# Fitting a nanobody to an HTH-10 family regulator

How do you grip a surface where greasy side chains lie among charges and exposed backbone? That is the problem posed by this helix-and-strand site on an HTH-10 family transcription regulator from Halobacteriales.

Here is the target: MRYVKVSLVPEDGEIDPTGGTVAASPDHNYEAILHTNRLNDGTAVYLLKISGGPDGLDELFEASDNVLSYDISTLRDGVQAYLHTEPTDVGQALHDLTQRHELVIDMPIEYGPNGGISVASIGGEETVKEAIDDIPENLRVELERLSDYDPELQELSAMLTDRQREILDTAAELGYYQVPREATHQDIADHLGLSTTTVGEHLRKIEARMLSEIAG

And here is our starting nanobody: EVQLQASGGGLVQAGGSLRLSCAASGRIRLIIGMAWFRQAPGKEREFVTAILWVDGRTSYTDSVKGRFTISRDNAKNTVYLEMNSLKPEDTAVYYCATDGSLSGDIPEGVDDYDYWGQGTQVTVSS

Structure prediction before any mutation:
């Protein structure tokens, strides 16, 4: 089984369950689709994480012809929104892909800075290749990650906070874990906008957490 | 329907340099990596070098290491092979290939690649 993460980037606009209304707002951005499901009548439900606080979201959702109903919950670091929506062309195509191919989507689906989404899937190599070929032509596909699916590694990775994962991924990308090393704590700190002391503390905690699981 | 167009071959004296390019066109949804293979007369097609698209990792066969450099231009779906310090034993038809395995390792087998270019002749005279 393969673990494949791709970016899906629209040629125009942003992937938006509201049909463009939230994407047009300068005060709110989608952060993630935590869950989504298509109903028998073709409508969809979404559980979303949105930045920018709750102010103005009621008005945006009510202004959208695509939103049938919604519920907003305020979090410490943003907003969680439940939406029931009419289908969008992109949303319907992506739901169709998950119906036609033997894939497991590793939720959540994260939004990128370019209006696209990052989708991680678990499936056989040929199934993943076939699903990529079925992605609508108006979405550009870029490979972000490719590895063997290893459930023990996924369990270890799940022990990390989002911040710890970002730091670990950056360290690996820069070559910090290569022999010989191709990056220093300073290189990682510069890339992430952190101090070298902070980077060192996080890496030590990450290493302690992960290595203690492997060590006898 | 993926097409690979390799170019840049020619005749060069030993110790010389050449730059090959290979551009992918047609229906391209995702490039996993691109590779160069070569085939001398009477011999089997052999791996030369490859580059992964996701992170730019490379692999080289021992006989070209330090002399050949693969690079990529993601925007143009193109790879380049800079060949320096050429030797007569580098004489071959050079082929580019793409759509390798989703294994995460760099595949080096002929059967690991689905799409192949027509090749470009490199001849190194003594």
């Amino acid at each position: 089984m393969r673990y494949v993460k791709v970016s899906l980037v629209p040629e125009d606009g942003e992937i938006d369950p509201t049909g463009g209304t939230v994407a047009a707002s300068p005060d709110h951005n989608y952060e993630a689709i935590l869950h989504t499901n298509r109903l028998n009548d073709g409508t969809a439900v979404y559980l979303l994480k949105i930045s920018g606080g709750p102010d103005g979201l009621d008005e945006l959702f009510e202004a959208s012809d695509n939103v049938l109903s919604y519920d907003i919950s305020t979090l410490r670091d943003g907003v969680q929104a439940y939406l029931h929506t009419e289908p969008t062309d992109v949303g319907q195509a992506l739901h169709d892909l998950t119906q036609r191919h033997e894939l497991v989507i590793d939720m959540p689906i994260e939004y990128g800075p370019n209006g696209g989404i990052s989708v991680a899937s678990i499936g056989g190599e040929e199934t993943v290749k076939e699903a990529i070929d079925d992605i609508p032509e108006n979405l550009r596909v870029e490979l972000e990650r490719l590895s063997d699916y290893d459930p023990e590694l996924q369990e270890l990775s799940a022990m990390l906070t989002d911040r710890q994962r970002e730091i670990l991924d950056t360290a690996a990308e820069l070559g910090y874990y290569q022999v010989p090393r191709e990056a220093t704590h300073q290189d990682i700190a510069d890339h992430l906008g952190l101090s070298t002391t902070t980077v060192g503390e996080h890496l030590r905690k990450i290493e302690a957490r992960m290595l203690s699981e492997i060590a006898g | 329907e993926v097409q690979l167009q390799a170019s840049g071959g020619g005749l060069v004296q030993a110790g010389g340099s050449l730059r090959l390019s290979c551009a992918a066109s047609g229906r391209i949804r995702l490039i996993i990596g691109m590779a160069w293979f070569r085939q001398a007369p009477g011999k089997e097609r052999e791996f030369v070098t490859a580059i992964l698209w996701v992170d730019g990792r490379t692999s080289y066969t021992d006989s070209v290491k330090g002399r050949f450099t693969i690079s990529r231009d993601n925007a143009k779906n193109t790879v380049y092979l800079e060949m320096n310090s050429l030797k007569p034993e580098d004489t071959a038809v050079y082929y580019c290939a793409t759509d390798g395995s989703l294994s995460g390792d760099i595949p080096e087998g002929v059967d690991d690649y689905d799409y192949w270019g027509q090749g470009t002749q490199v001849t190194v005279s003594s």

Numbering runs sequentially along each chain, without an antibody scheme. Every structure and effect on binding is a computer model's judgment, never a measurement. Each candidate is built from, and compared with, the best design so far, the incumbent.

## 1. R29->N, V54->S, L102->M

In CDR1, R29 hydrogen-bonds to the target backbone at I135, P136 and L139. In CDR2, V54 rests on target L143 and E144. In CDR3, L102 nestles against target E125, V128, K129 and L146.

The predicted direction for binding: downward. The candidate cannot be placed reliably, so I can only suspect that disturbing all three loops removes too much support.

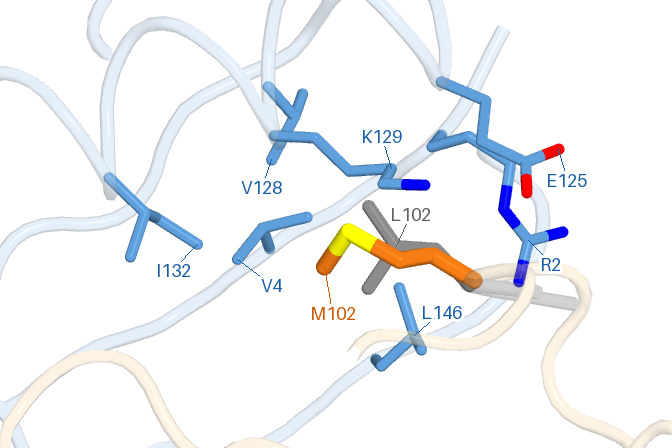
L102->M, with the old side chain gray, the new one orange, and target residues, including E125, V128 and K129, blue. Only one of the repeated predictions is pictured each time, with dashes for its possible hydrogen bonds; some don't hold up in repeat predictions, and the text doesn't count them.

## 2. L30->I, G100->L, S101->G

Binder L30 lies against target I132 and V141 through L143. The backbone of G100 hydrogen-bonds to target K129, and S101 grazes target E125.

In a word, the prediction is better, and this becomes the incumbent. I30 keeps target I132 and L143, while L100 and G101 make only glancing contact. Elsewhere, V54 reaches target R145 and S103 gains a backbone bond to target E125, so the benefit may be indirect.

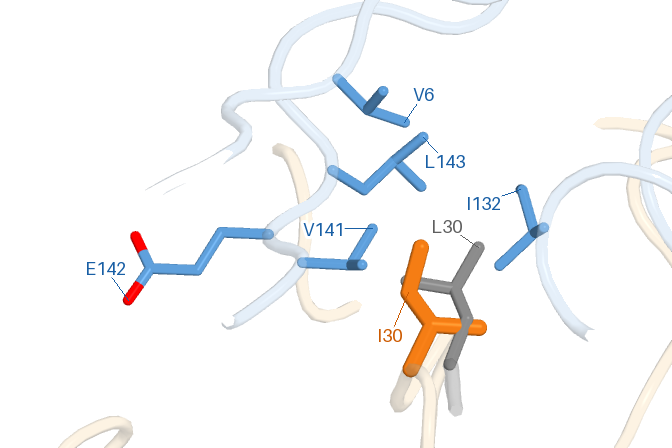
L30->I beside target I132, V141 and L143.

## 3. G33->A, D99->H, G104->V

Binder G33 has no lasting contact, D99 forms a salt bridge with target K129, and G104 brushes target R2 and L146.

With these in place, the target is predicted to be better engaged, and we carry all three forward. A33 and H99 lack steady partners, but V104 settles against target R2, L146, S147 and D148, and binder I32 gains target L146. The added packing plausibly outweighs the lost salt bridge.

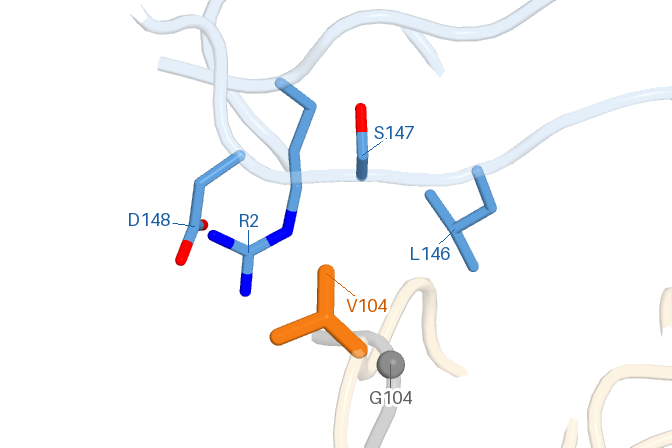
G104->V beside target R2, L146, S147 and D148.

## 4. V54->K, S103->M, V104->Y

Binder V54 covers target L143 through R145, S103 skims target R2, E125 and L146, and V104 occupies the patch we just saw.

These mutations leave the predicted hold far looser than the incumbent's. No reliable pose emerges. All three side chains grow, so crowding is one possibility.

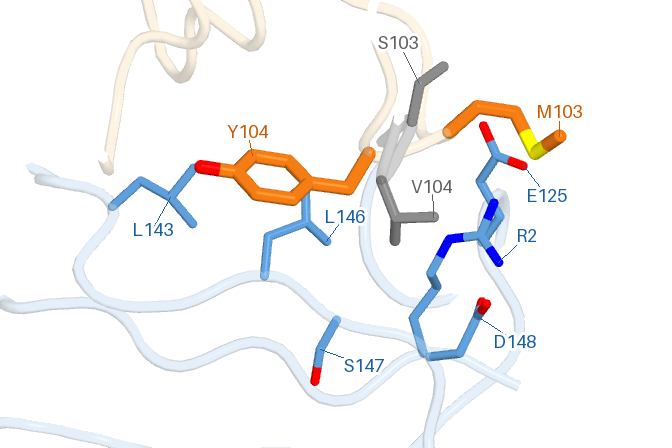
V104->Y and S103->M, overlaid on the earlier pose, near target R2, E125 and L146.

## 5. L100->A, L102->A, S103->E

Binder L100 and S103 touch the target lightly. L102 presses against target E125, V128 and K129, with backbone bonds to target R2 and E125.

This candidate is predicted to be much the weaker binder. A100 still grazes target K129, but A102 loses that residue and the bond to target E125. E103 brings its negative charge near that same glutamate. Lost packing and repulsion could both contribute.

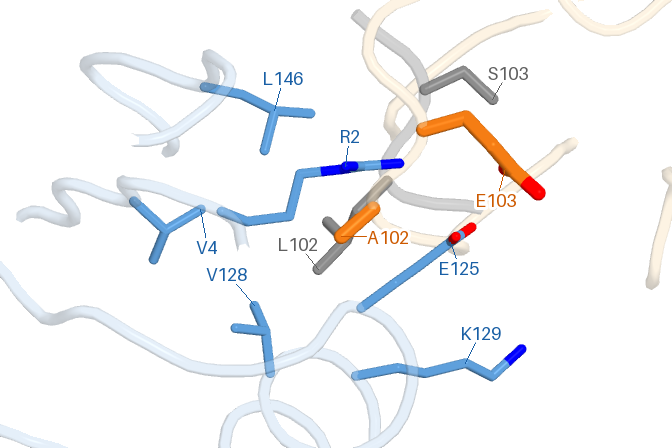
L102->A and S103->E near target R2, E125, V128 and K129.

## 6. L52->R, W53->M, S103->H

Neither L52 nor W53, in CDR2, has a steady target partner, and S103 sits at the fringe of the interface.

Here's what these do to predicted affinity: they leave it about unchanged, so the incumbent stays. R52 hydrogen-bonds to the backbone of target L146, and I30 regains target L143. M53 stays unengaged and H103 peripheral. The contacts don't explain why no gain follows.

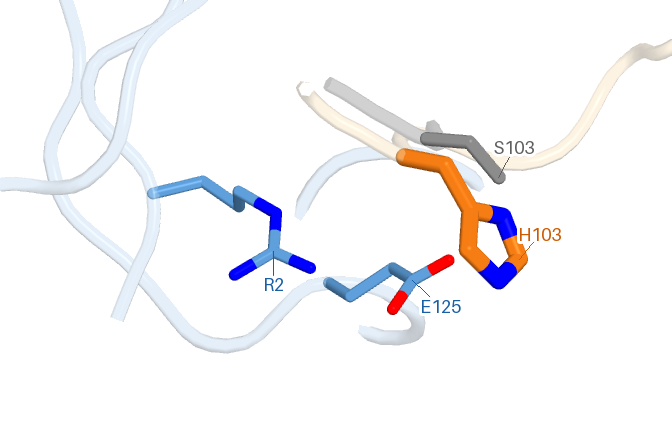
S103->H beside target R2 and E125.

## 7. R27->H, R29->D, S103->V

Binder R27 forms a salt bridge with target E137, while R29 bonds to the nearby target backbone. S103 makes only light contact.

The direction for predicted binding: sharply downward. There is no dependable pose to inspect. Aspartate cannot donate hydrogen bonds as arginine does, and histidine is mostly uncharged, so CDR1 probably loses its polar grip.

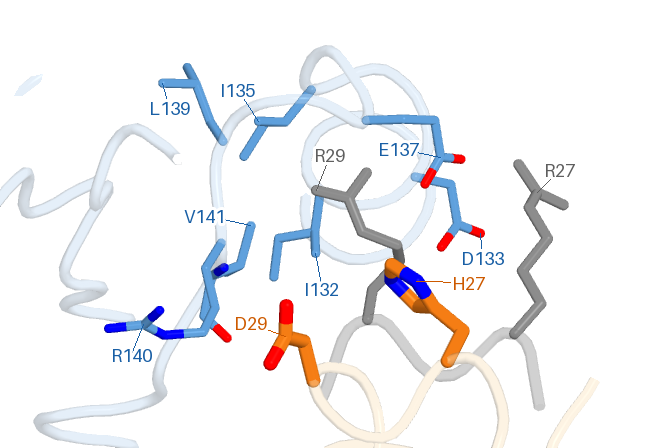
R29->D and R27->H, overlaid on the earlier pose, near target D133, I135, E137 and L139.

## 8. I30->L, L100->G, V104->G

Three binder positions return to their starting residues. I30 contacts target I132 and V141, L100 grazes target K129, and V104 covers target R2 and L146 through D148.

If I had to sum up the prediction in a word, it would be worse. L30 touches more of the target strand and S103 gains backbone bonds, but both glycines scarcely engage, and I32 loses target L146. This supports a role for packing around binder position 104, without isolating it.

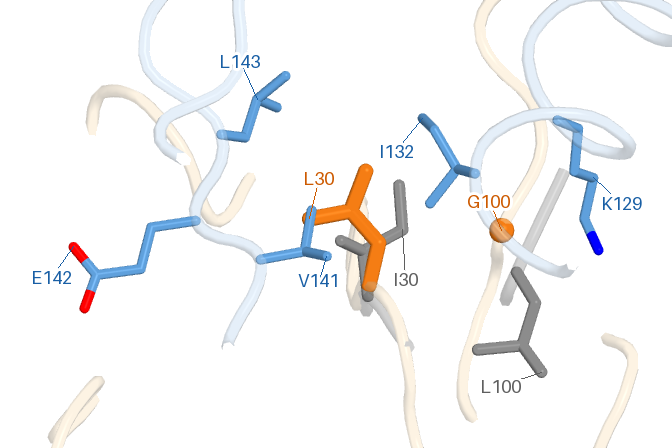
I30->L and L100->G near target K129, I132, V141 and L143.

## 9. L52->I, S103->P, I106->V

Binder L52 and I106 have no persistent contacts, and S103 brushes target R2, E125 and L146.

With these in place, the modelled engagement is worse than the incumbent's. I52 and V106 stay unengaged and P103 marginal, yet binder I32 and V104 both come off target L146. Perhaps proline, which restricts the backbone, shifts CDR3.

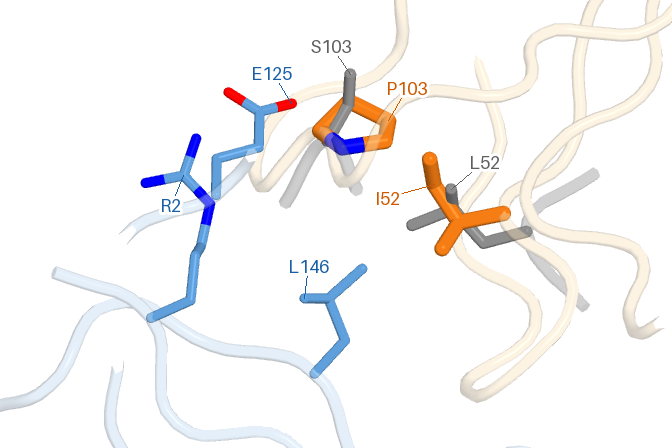
S103->P and L52->I near target R2, E125 and L146.

## 10. I31->M, G101->S, L102->Q

Binder I31 just reaches target L143, and G101 skims target E125 and K129. L102 sits against the target helix around V128.

This set leaves the computed hold far looser, with no trustworthy pose. Glutamine would put a polar amide where leucine buries hydrocarbon, a likely cost, though the other mutations may share the blame.

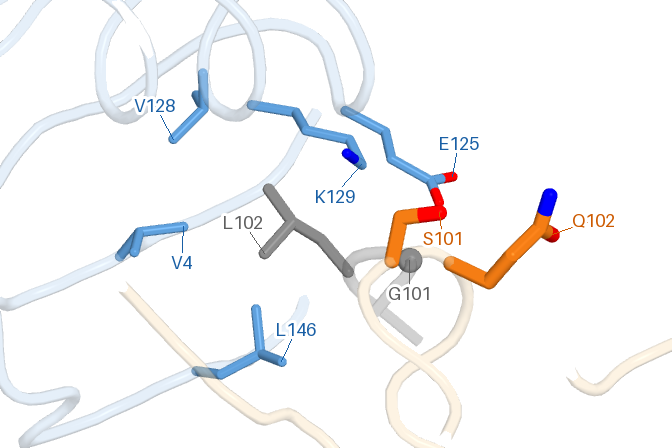
L102->Q and G101->S, overlaid on the earlier pose, near target E125, V128 and K129.

## 11. L52->R, W53->M, V110->I

None of binder L52, W53 and V110 touches the target consistently.

Built from the incumbent, this candidate is predicted to be the stronger binder, and takes its place. R52 bonds to the backbone of target L146 and I30 regains target L143, although R29 lets go of target P136, and V104 of target L146. M53 and I110 have no steady partners.

Candidate 6 shares these CDR2 mutations, so the difference lies in adding I110 or keeping S103. The contacts cannot tell us which.

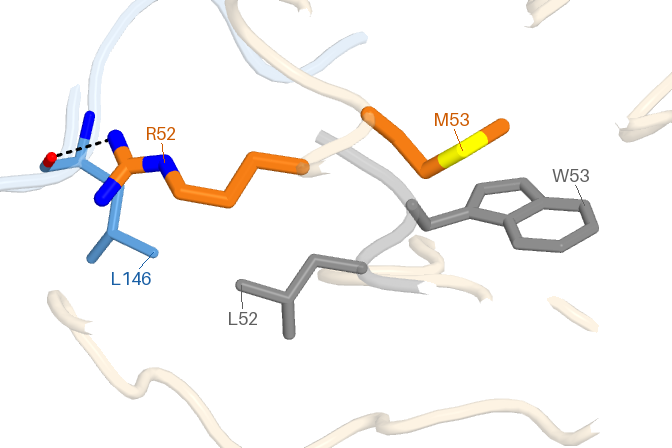
L52->R and W53->M with target L146.

## 12. R29->S, V54->R, L102->M

Binder R29 now bonds to the target backbone at I135 and L139. V54 rests on target L143 and E144, and L102 on the target helix.

Here's what these do to expected affinity: they lower it greatly. The model finds no convincing placement. Candidate 1 alters the same positions, suggesting that at least one depends on its original side chain.

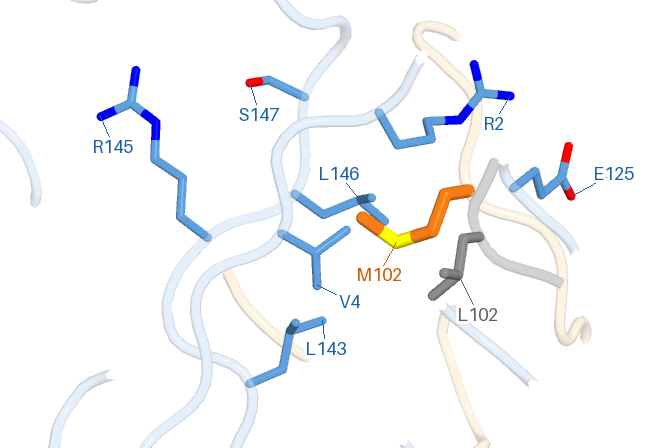
L102->M, overlaid on the earlier pose, near target R2, V4, E125 and L146.

## 13. R29->D, I32->T, G101->A

Besides its bonds to the backbone, binder R29 leans on target I135. I32 meets target L146, and G101 grazes target E125 and K129.

The predicted direction for binding: steeply downward. T32 keeps its contact and A101 remains marginal, but D29 loses arginine's bonds and sits near target D133. Trading hydrogen bonds for repulsion is the likeliest explanation.

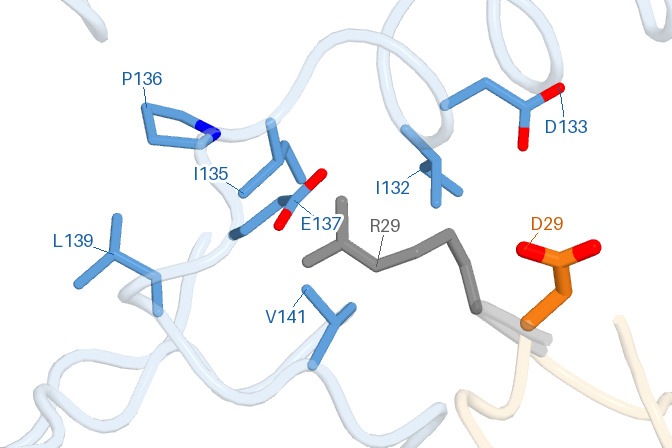
R29->D near target D133, I135 and L139.

## 14. I32->L, V54->K, D55->Y

Binder I32 lies against target L146, V54 against target L143 and E144, and D55 just reaches target E173.

My word for this prediction is worse. L32 keeps its partner, and Y55 leans on target E173. K54 touches target L143 and bonds to its backbone, but leaves target E144, while R52 loses its bond to target L146. The new contacts may come at the expense of CDR2's earlier fit.

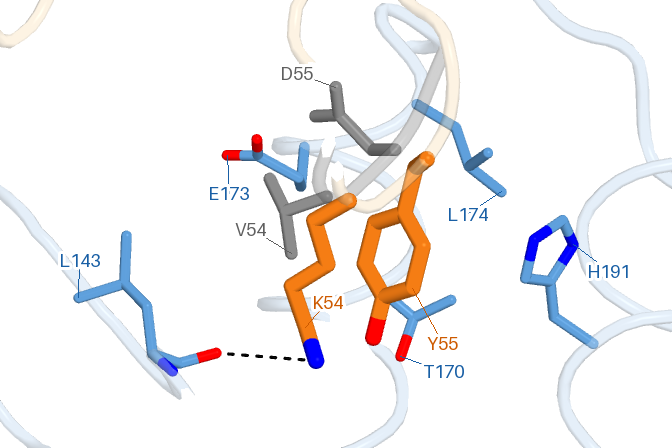
V54->K and D55->Y near target L143 and E173, with the old binder overlaid on the new pose.

## What this target wants

The best design is candidate 11, carrying L30->I, G33->A, L52->R, W53->M, D99->H, G100->L, S101->G, G104->V and V110->I. It is predicted to bind far better than the starting nanobody, with moderate confidence in the modelled interface.

Its sequence is: EVQLQASGGGLVQAGGSLRLSCAASGRIRIIIAMAWFRQAPGKEREFVTAIRMVDGRTSYTDSVKGRFTISRDNAKNTVYLEMNSLKPEDTAVYYCATHLGLSVDIPEGIDDYDYWGQGTQVTVSS

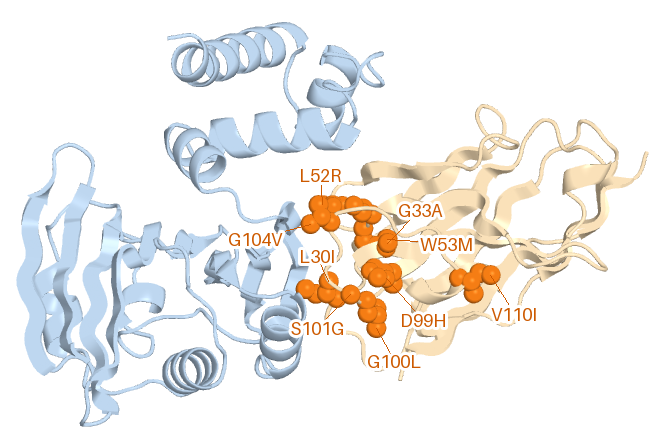
The final complex, with the target pale blue, the binder pale orange, and side chains that differ from the start as orange spheres.

The predictions favor branched hydrocarbon side chains across the interface: I30 against target I132, V141 and L143; I32 against target L146; V54 against target L143 and E144; L102 on the target helix at V128; and V104 against target R2, S147 and D148.

Around these, they favor arginines. R27 pairs with target E137 and framework R72 with target E173, while R29 and R52 offer hydrogen bonds to the target backbone.

They disfavor acids at binder positions 29 and 103, near target D133 and E125, as well as long positive side chains at 54, proline at 103, and the replacements tried for L102 and V104. Because every candidate changes several residues together, treat each single-position preference as an inference.